The surface this nanobody covers is a helix and the neighbouring strands of a TusA family sulfurtransferase from a Clostridia bacterium, a patch mixing hydrophobic side chains with charges of both signs. Every structure and binding effect here comes from computation, with nothing measured.

Target: MANYYLDLTGFVCPVPLIRTKEKIKELADGDILSIKTEHPRAVRNIMDWAYHEGYSFDVDDEENGVWFITLRKGQEEPDESR

Starting nanobody: EVQLVESGGGLVQPGGSLRLSCAASGSSGRIISEAWYRQAPGKGRELVAGILLGRATFYADSVKGRFTISRDNAKNTLYLQMNSLRPEDTAVYYCAFWLQNRGRPRPPLYWGQGTLVTVSS

Predicted starting complex, target first:
Amino acid sequence: MANYYLDLTGFVCPVPLIRTKEKIKELADGDILSIKTEHPRAVRNIMDWAYHEGYSFDVDDEENGVWFITLRKGQEEPDESR
Amino acid sequence: EVQLVESGGGLVQPGGSLRLSCAASGSSGRIISEAWYRQAPGKGRELVAGILLGRATFYADSVKGRFTISRDNAKNTLYLQMNSLRPEDTAVYYCAFWLQNRGRPRPPLYWGQGTLVTVSS
Repeated sequence: MANYYLDLTGFVCPVPLIRTKEKIKELADGDILSIKTEHPRAVRNIMDWAYHEGYSFDVDDEENGVWFITLRKGQEEPDESR
Repeated sequence: EVQLVESGGGLVQPGGSLRLSCAASGSSGRIISEAWYRQAPGKGRELVAGILLGRATFYADSVKGRFTISRDNAKNTLYLQMNSLRPEDTAVYYCAFWLQNRGRPRPPLYWGQGTLVTVSS
């Protein structure tokens, strides 16, 4: 299990979701991706996408308008692992 | 275990106002996000407005300045105040709640049944 980080502060919708989708393709099943963004709408969009993919996720904040989403890539078909 | 019941939809003239309500029952634990979505005929469902971790509100660009999301914690009810309504706001409106669940596979997402809003002259 590896941990990855994606700082998407400074980007507006739909870029945070697009970059998250691109990054998750590089991850193996069970890997963790943490995403930082300034926009709660982007957080909601990433949550919607992750839900449909079957990934687990959690959300936190730093009280200064910065949001963190932690995703765990899961539920992948076995033949997609390297 | 959570039930969401929307109300307040109806037929209204352009420029009019409506307030939608979403009453939640059976709720426990931490709410990650509450939101309103809408789906117009022949279109996909889109995010309208939401609240993240009970602290930050957000809106689709098309509704900013006209719609206001709010929550009454005592009544466990989410509201959407819709002002200056336009024909393109016509849609079925749904509320959705995400509860925090630290287990796998993913946090539970709950939806209401939907309430129809028609804006027509």

Numbering runs sequentially along each chain, without an antibody scheme. The target's helix presents P40, R41, V43, R44, M47, D48 and Y51, while its strands supply F57, D58, V59, D60, D61 and W67. Each mutant is built on the current lead and compared with it, beginning with the starting nanobody.

The first mutant, L to I at position 53 with R to S at position 104, is predicted to bind more loosely. In CDR2, leucine lies against the target's V59, D60, D61 and W67, whereas isoleucine reaches only V59 and W67. Serine in CDR3 removes a positive charge near the target's R72, but the binder's Q100 also loses its hydrogen bond to D58. Neither replacement is kept.

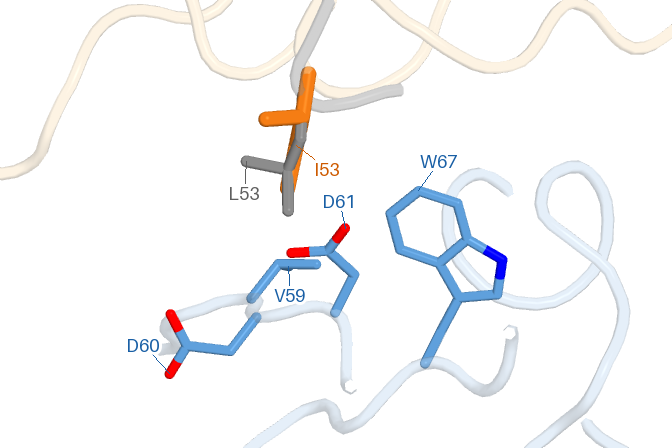
L to I at position 53 beside the target's V59, D60, D61 and W67, with the old side chain gray, the new one orange and target residues blue. Dashes in these pictures mark polar contacts in a single prediction; the discussion ignores those that don't recur across predictions.

Putting L to E at position 53 and P to T at position 107 into the binder greatly weakens predicted binding. No reliable bound structure emerges, so the new contacts are unknown. Glutamate could be repelled by the target's D60 and D61, and losing the CDR3 proline could disturb its contact with the target's F57.

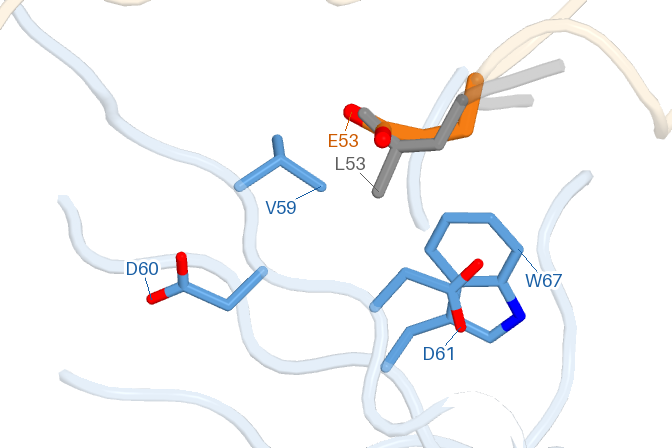
L to E at position 53, with the target's V59, D60, D61 and W67.

With S to T at position 33 and R to I at position 102, the interaction is expected to be strongly disfavoured. The CDR1 serine hydrogen-bonds to the target's R44, and the CDR3 arginine forms a salt bridge with its D58. Isoleucine cannot make that bridge, but the model fails to place this mutant confidently, and either replacement could be responsible.

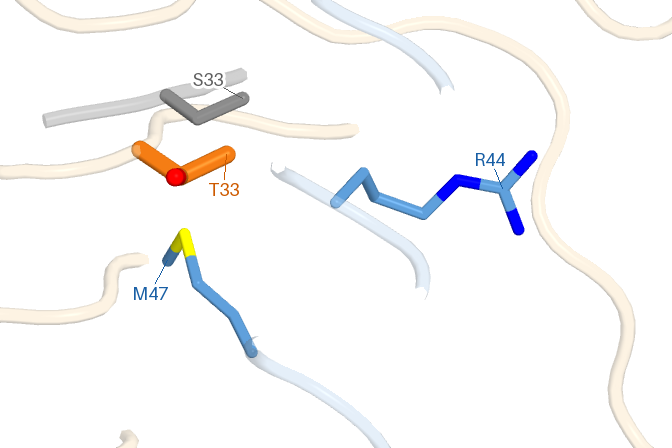
S to T at position 33, with the target's R44 and M47.

I to V at position 32 is predicted to be looser than the current lead. This CDR1 isoleucine rests on the target's M47 and V59. Valine is one carbon shorter and may fill that space less well, though the mutant's placement is too uncertain to tell.

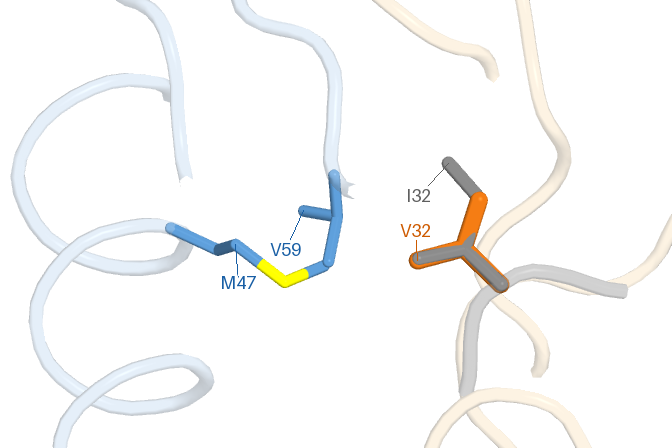
I to V at position 32, with the target's M47 and V59.

S to E at position 33 together with P to G at position 105 strengthens predicted binding. Glutamate turns the hydrogen bond to the target's R44 into a salt bridge, while position 105 in CDR3 only grazes the target either way. The binder's L52 gains contact with M47, although its framework Y37 loses a hydrogen bond to D48. The charge pair is the likelier explanation, and both replacements enter the current lead.

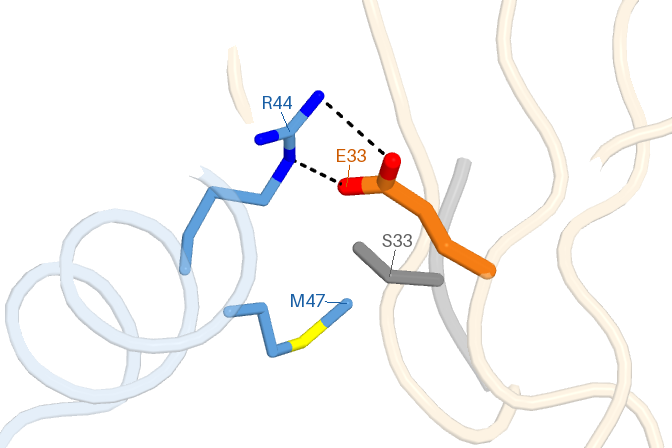
S to E at position 33, with the target's R44 and M47.

Under E back to S at position 33 plus R to L at position 55, binding is predicted to be disfavoured. Two salt bridges go: one to the target's R44, which reverts to a hydrogen bond, and one from CDR2 to its D61. Leucine still lies against the target's D61 and W67 but offers no charge. The losses cannot be separated, and the current lead stays.

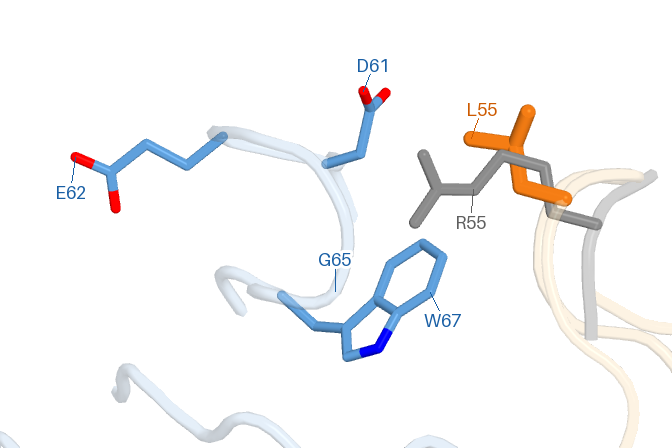
R to L at position 55, with the target's D61, E62, G65 and W67.

F to Y at position 58 with P to A at position 107 is modelled as about indistinguishable from the current lead. The CDR2 ring shifts from the target's P40 and R41 to R44, and alanine keeps proline's contact with F57 but not with S56. Polar contacts to the target's D58 and V59 are gained by the binder's R30 and lost by CDR3, which may even out. The pair is not adopted.

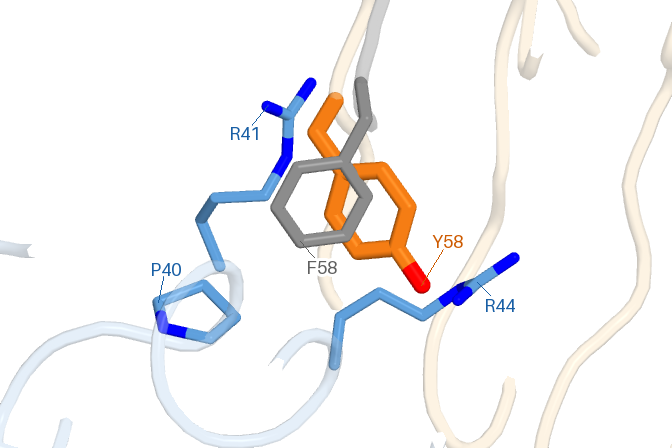
F to Y at position 58, with the target's P40, R41 and R44.

L to I at position 52 and Q to S at position 100 leave predicted binding about as it is. Isoleucine in CDR2 holds on to the target's P40 and W67 while giving up V43 and M47. Serine in CDR3 hydrogen-bonds to the target's D58, where glutamine bonds to the V59 backbone. Each retains the general character of its position, and neither is carried forward.

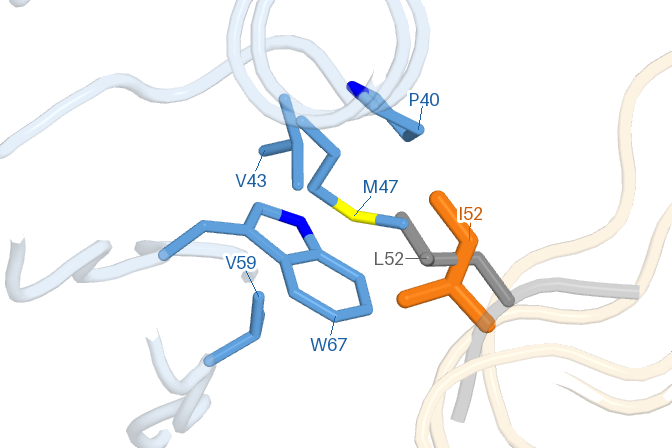
L to I at position 52, with the target's P40, V43, M47, V59 and W67.

With W to Y at position 98 and P to Q at position 108, both in CDR3, the interaction is expected to be favoured. Tyrosine preserves tryptophan's packing against the target's M47, Y51 and F57 and adds a hydrogen bond to D48, which suits a hydrophobic patch with an acidic rim. Glutamine only brushes the target's Y51, where proline has no lasting contact. The binder's R30 also gains a salt bridge to D58. Credit is uncertain, and both join the current lead.

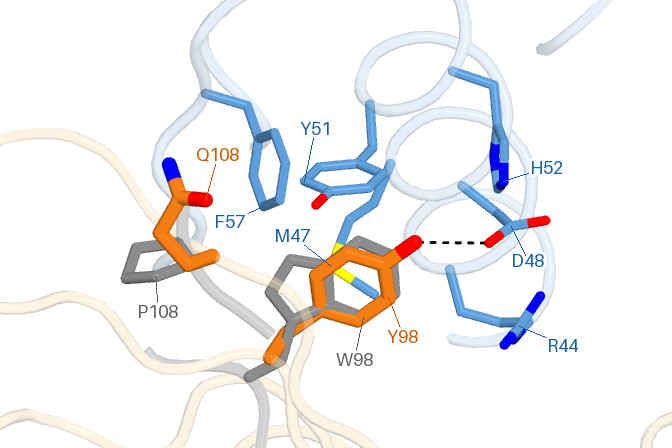
W to Y at position 98 and P to Q at position 108, with the target's M47, D48, Y51 and F57 among the residues drawn.

Y to F at position 59 with N to R at position 101 is predicted to bind more tightly. Position 59 in CDR2 goes from grazing the target's R41 to hydrogen-bonding with it through the backbone, while position 101 in CDR3 makes no stable contact in either form. These contacts do little to explain the gain, but both replacements are kept.

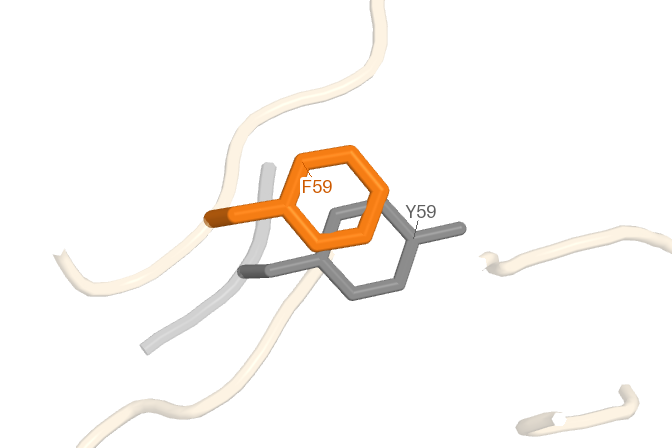
Y to F at position 59, with no target residue near enough to draw.

R to F at position 30 and L to T at position 53 sharply weaken predicted binding. The CDR1 arginine bridges the target's D58 and D60 and hydrogen-bonds to the V59 backbone, whereas phenylalanine merely skims V59. Threonine finds hydrogen bonds to the target's D61 and W67 but abandons leucine's packing on V59 and D60. Lost charge pairing and lost packing may both contribute.

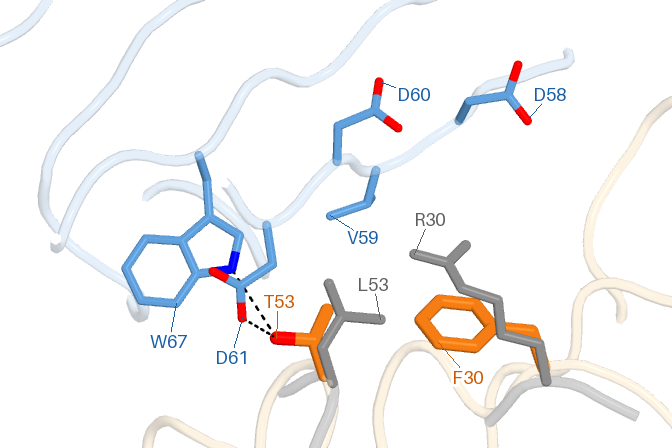
L to T at position 53 and R to F at position 30, with the target's D58, V59, D60, D61 and W67.

Under N in place of L at position 52, the modelled interaction is heavily disfavoured. Leucine sits among the target's P40, V43 and W67, and the asparagine mutant yields no trustworthy complex. Since isoleucine is tolerated in an earlier pair, I infer that this site needs a nonpolar side chain more than leucine's exact shape.

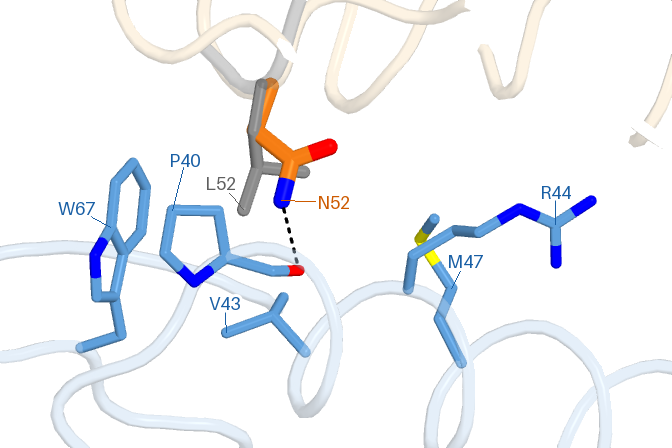
L to N at position 52, with the target's P40, V43, R44, M47 and W67.

R to L at position 106 is computed to be much looser than the current lead. This CDR3 arginine hydrogen-bonds to the backbone of the target's G54 and lies against S56. Leucine touches S56 and E76 but cannot make that bond with its side chain, and the binder's Y98 loses contact with M47. Arginine may be anchoring the loop at this polar edge.

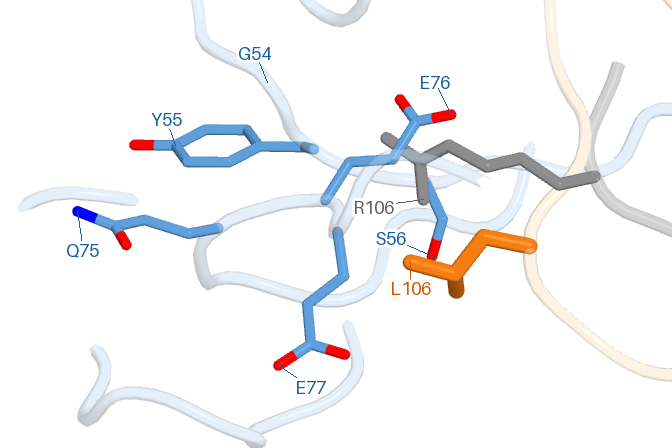
R to L at position 106, with the target's G54, S56 and E76 among the residues drawn.

E to P at position 33 greatly weakens predicted binding. Proline still touches the target's R44 and M47, but the salt bridge to R44 disappears. That fits the earlier serine comparisons in suggesting that the charge matters, although proline may also strain the binder's backbone.

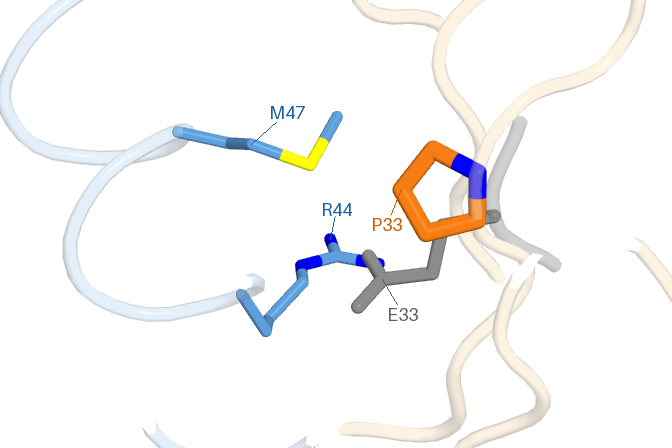
E to P at position 33, with the target's R44 and M47.

With F to Y at position 58 on its own, binding is expected to be favoured. Tyrosine adds the target's P40 to the ring's contacts with R41 and R44. The binder's I32 also reaches F57, and its R106 bonds to the backbone of E76. Broader packing may explain the gain, and the mutant becomes the current lead. The earlier neutral result involves alanine at position 107 and a different background, either of which could mask a benefit.

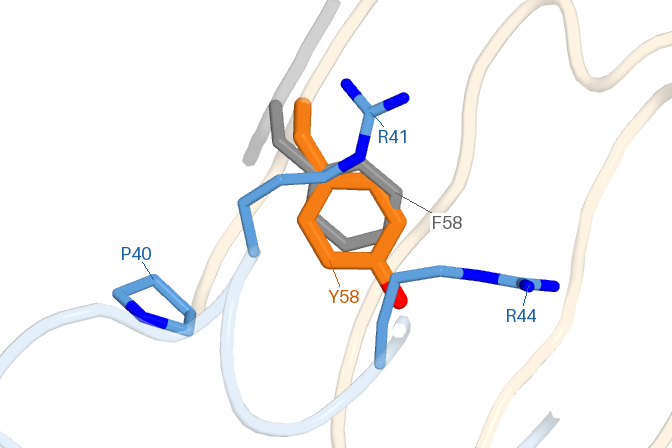
F to Y at position 58, with the target's P40, R41 and R44.

Y to M at position 98 with Q to N at position 100 is predicted to bind far more loosely. Methionine keeps the packing on the target's M47, Y51 and F57 but drops the hydrogen bond to D48. The shorter asparagine loses glutamine's bond to the target's D58, and the binder's R104 loses its salt bridges to D58 and D60. The combined loss of polar contacts is a plausible cause.

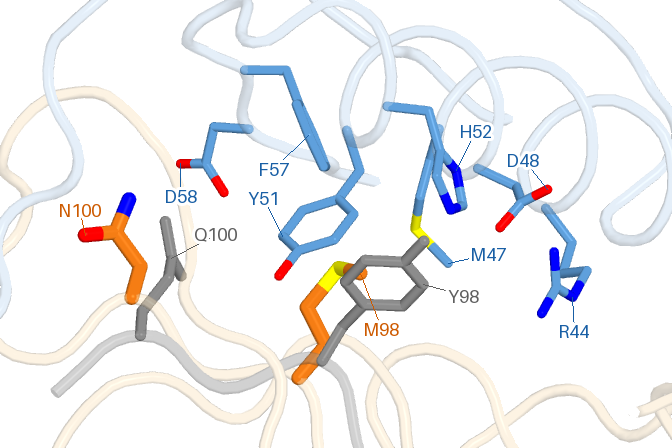
Y to M at position 98 and Q to N at position 100, with the target's M47, D48, Y51, F57 and D58 among the residues drawn.

L to K at position 53 and A to W at position 56 weaken predicted binding. Lysine still touches the target's V59 and W67 and bonds to the V59 backbone, while the binder's R30 loses that same bond and its bridge to D60, perhaps through competition. Tryptophan in CDR2 adds the target's R41 to alanine's contacts with P40 and W67, but the binder's Y58 slips off P40. Neither is kept.

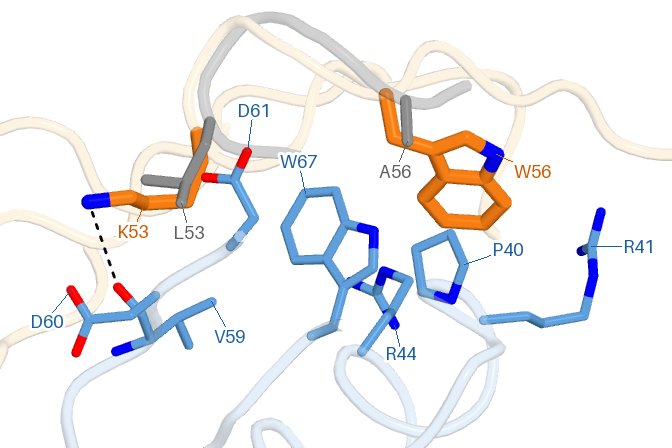
L to K at position 53 and A to W at position 56, with the target's P40, R41, V59, D60 and W67 among the residues drawn.

The best design overall carries E33, Y58, F59, Y98, R101, G105 and Q108. It is predicted to bind far better than the start, with a confidently modelled interface.

Final nanobody: EVQLVESGGGLVQPGGSLRLSCAASGSSGRIIEEAWYRQAPGKGRELVAGILLGRATYFADSVKGRFTISRDNAKNTLYLQMNSLRPEDTAVYYCAFYLQRRGRGRPQLYWGQGTLVTVSS

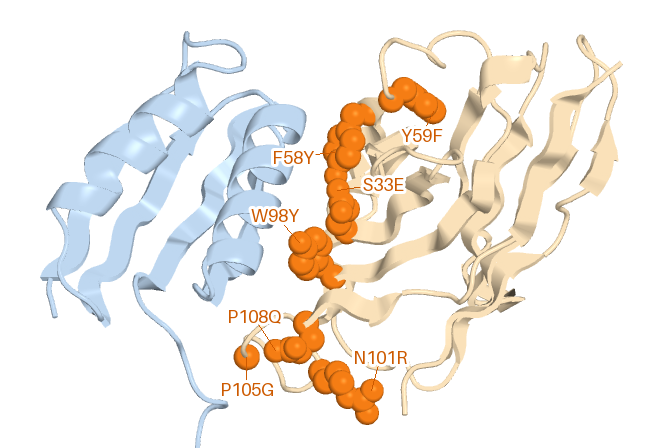
The final complex, with the target pale blue, the binder pale orange and side chains that differ from the start as orange spheres.

For this target, the predictions favour nonpolar packing ringed by matched charges. The binder does best with isoleucine at 32 near the target's V59, leucine or isoleucine at 52 against P40 and W67, and leucine at 53 over V59 and W67. Tyrosine suits position 58 against the target's P40, R41 and R44, and position 98, where it both packs and reaches D48. Around these, the models favour glutamate at 33 facing the target's R44, arginines at 30, 55 and 104 facing its acidic D58, D60 and D61, a hydrogen-bonding side chain at 100, and arginine at 106.

The clearest things to avoid, each predicted from a single replacement, are asparagine at 52, proline at 33, leucine at 106 and valine at 32. Replacing the binder's L53 or stripping away partners of the target's acidic strand also looks unfavourable, though that evidence comes only from paired replacements.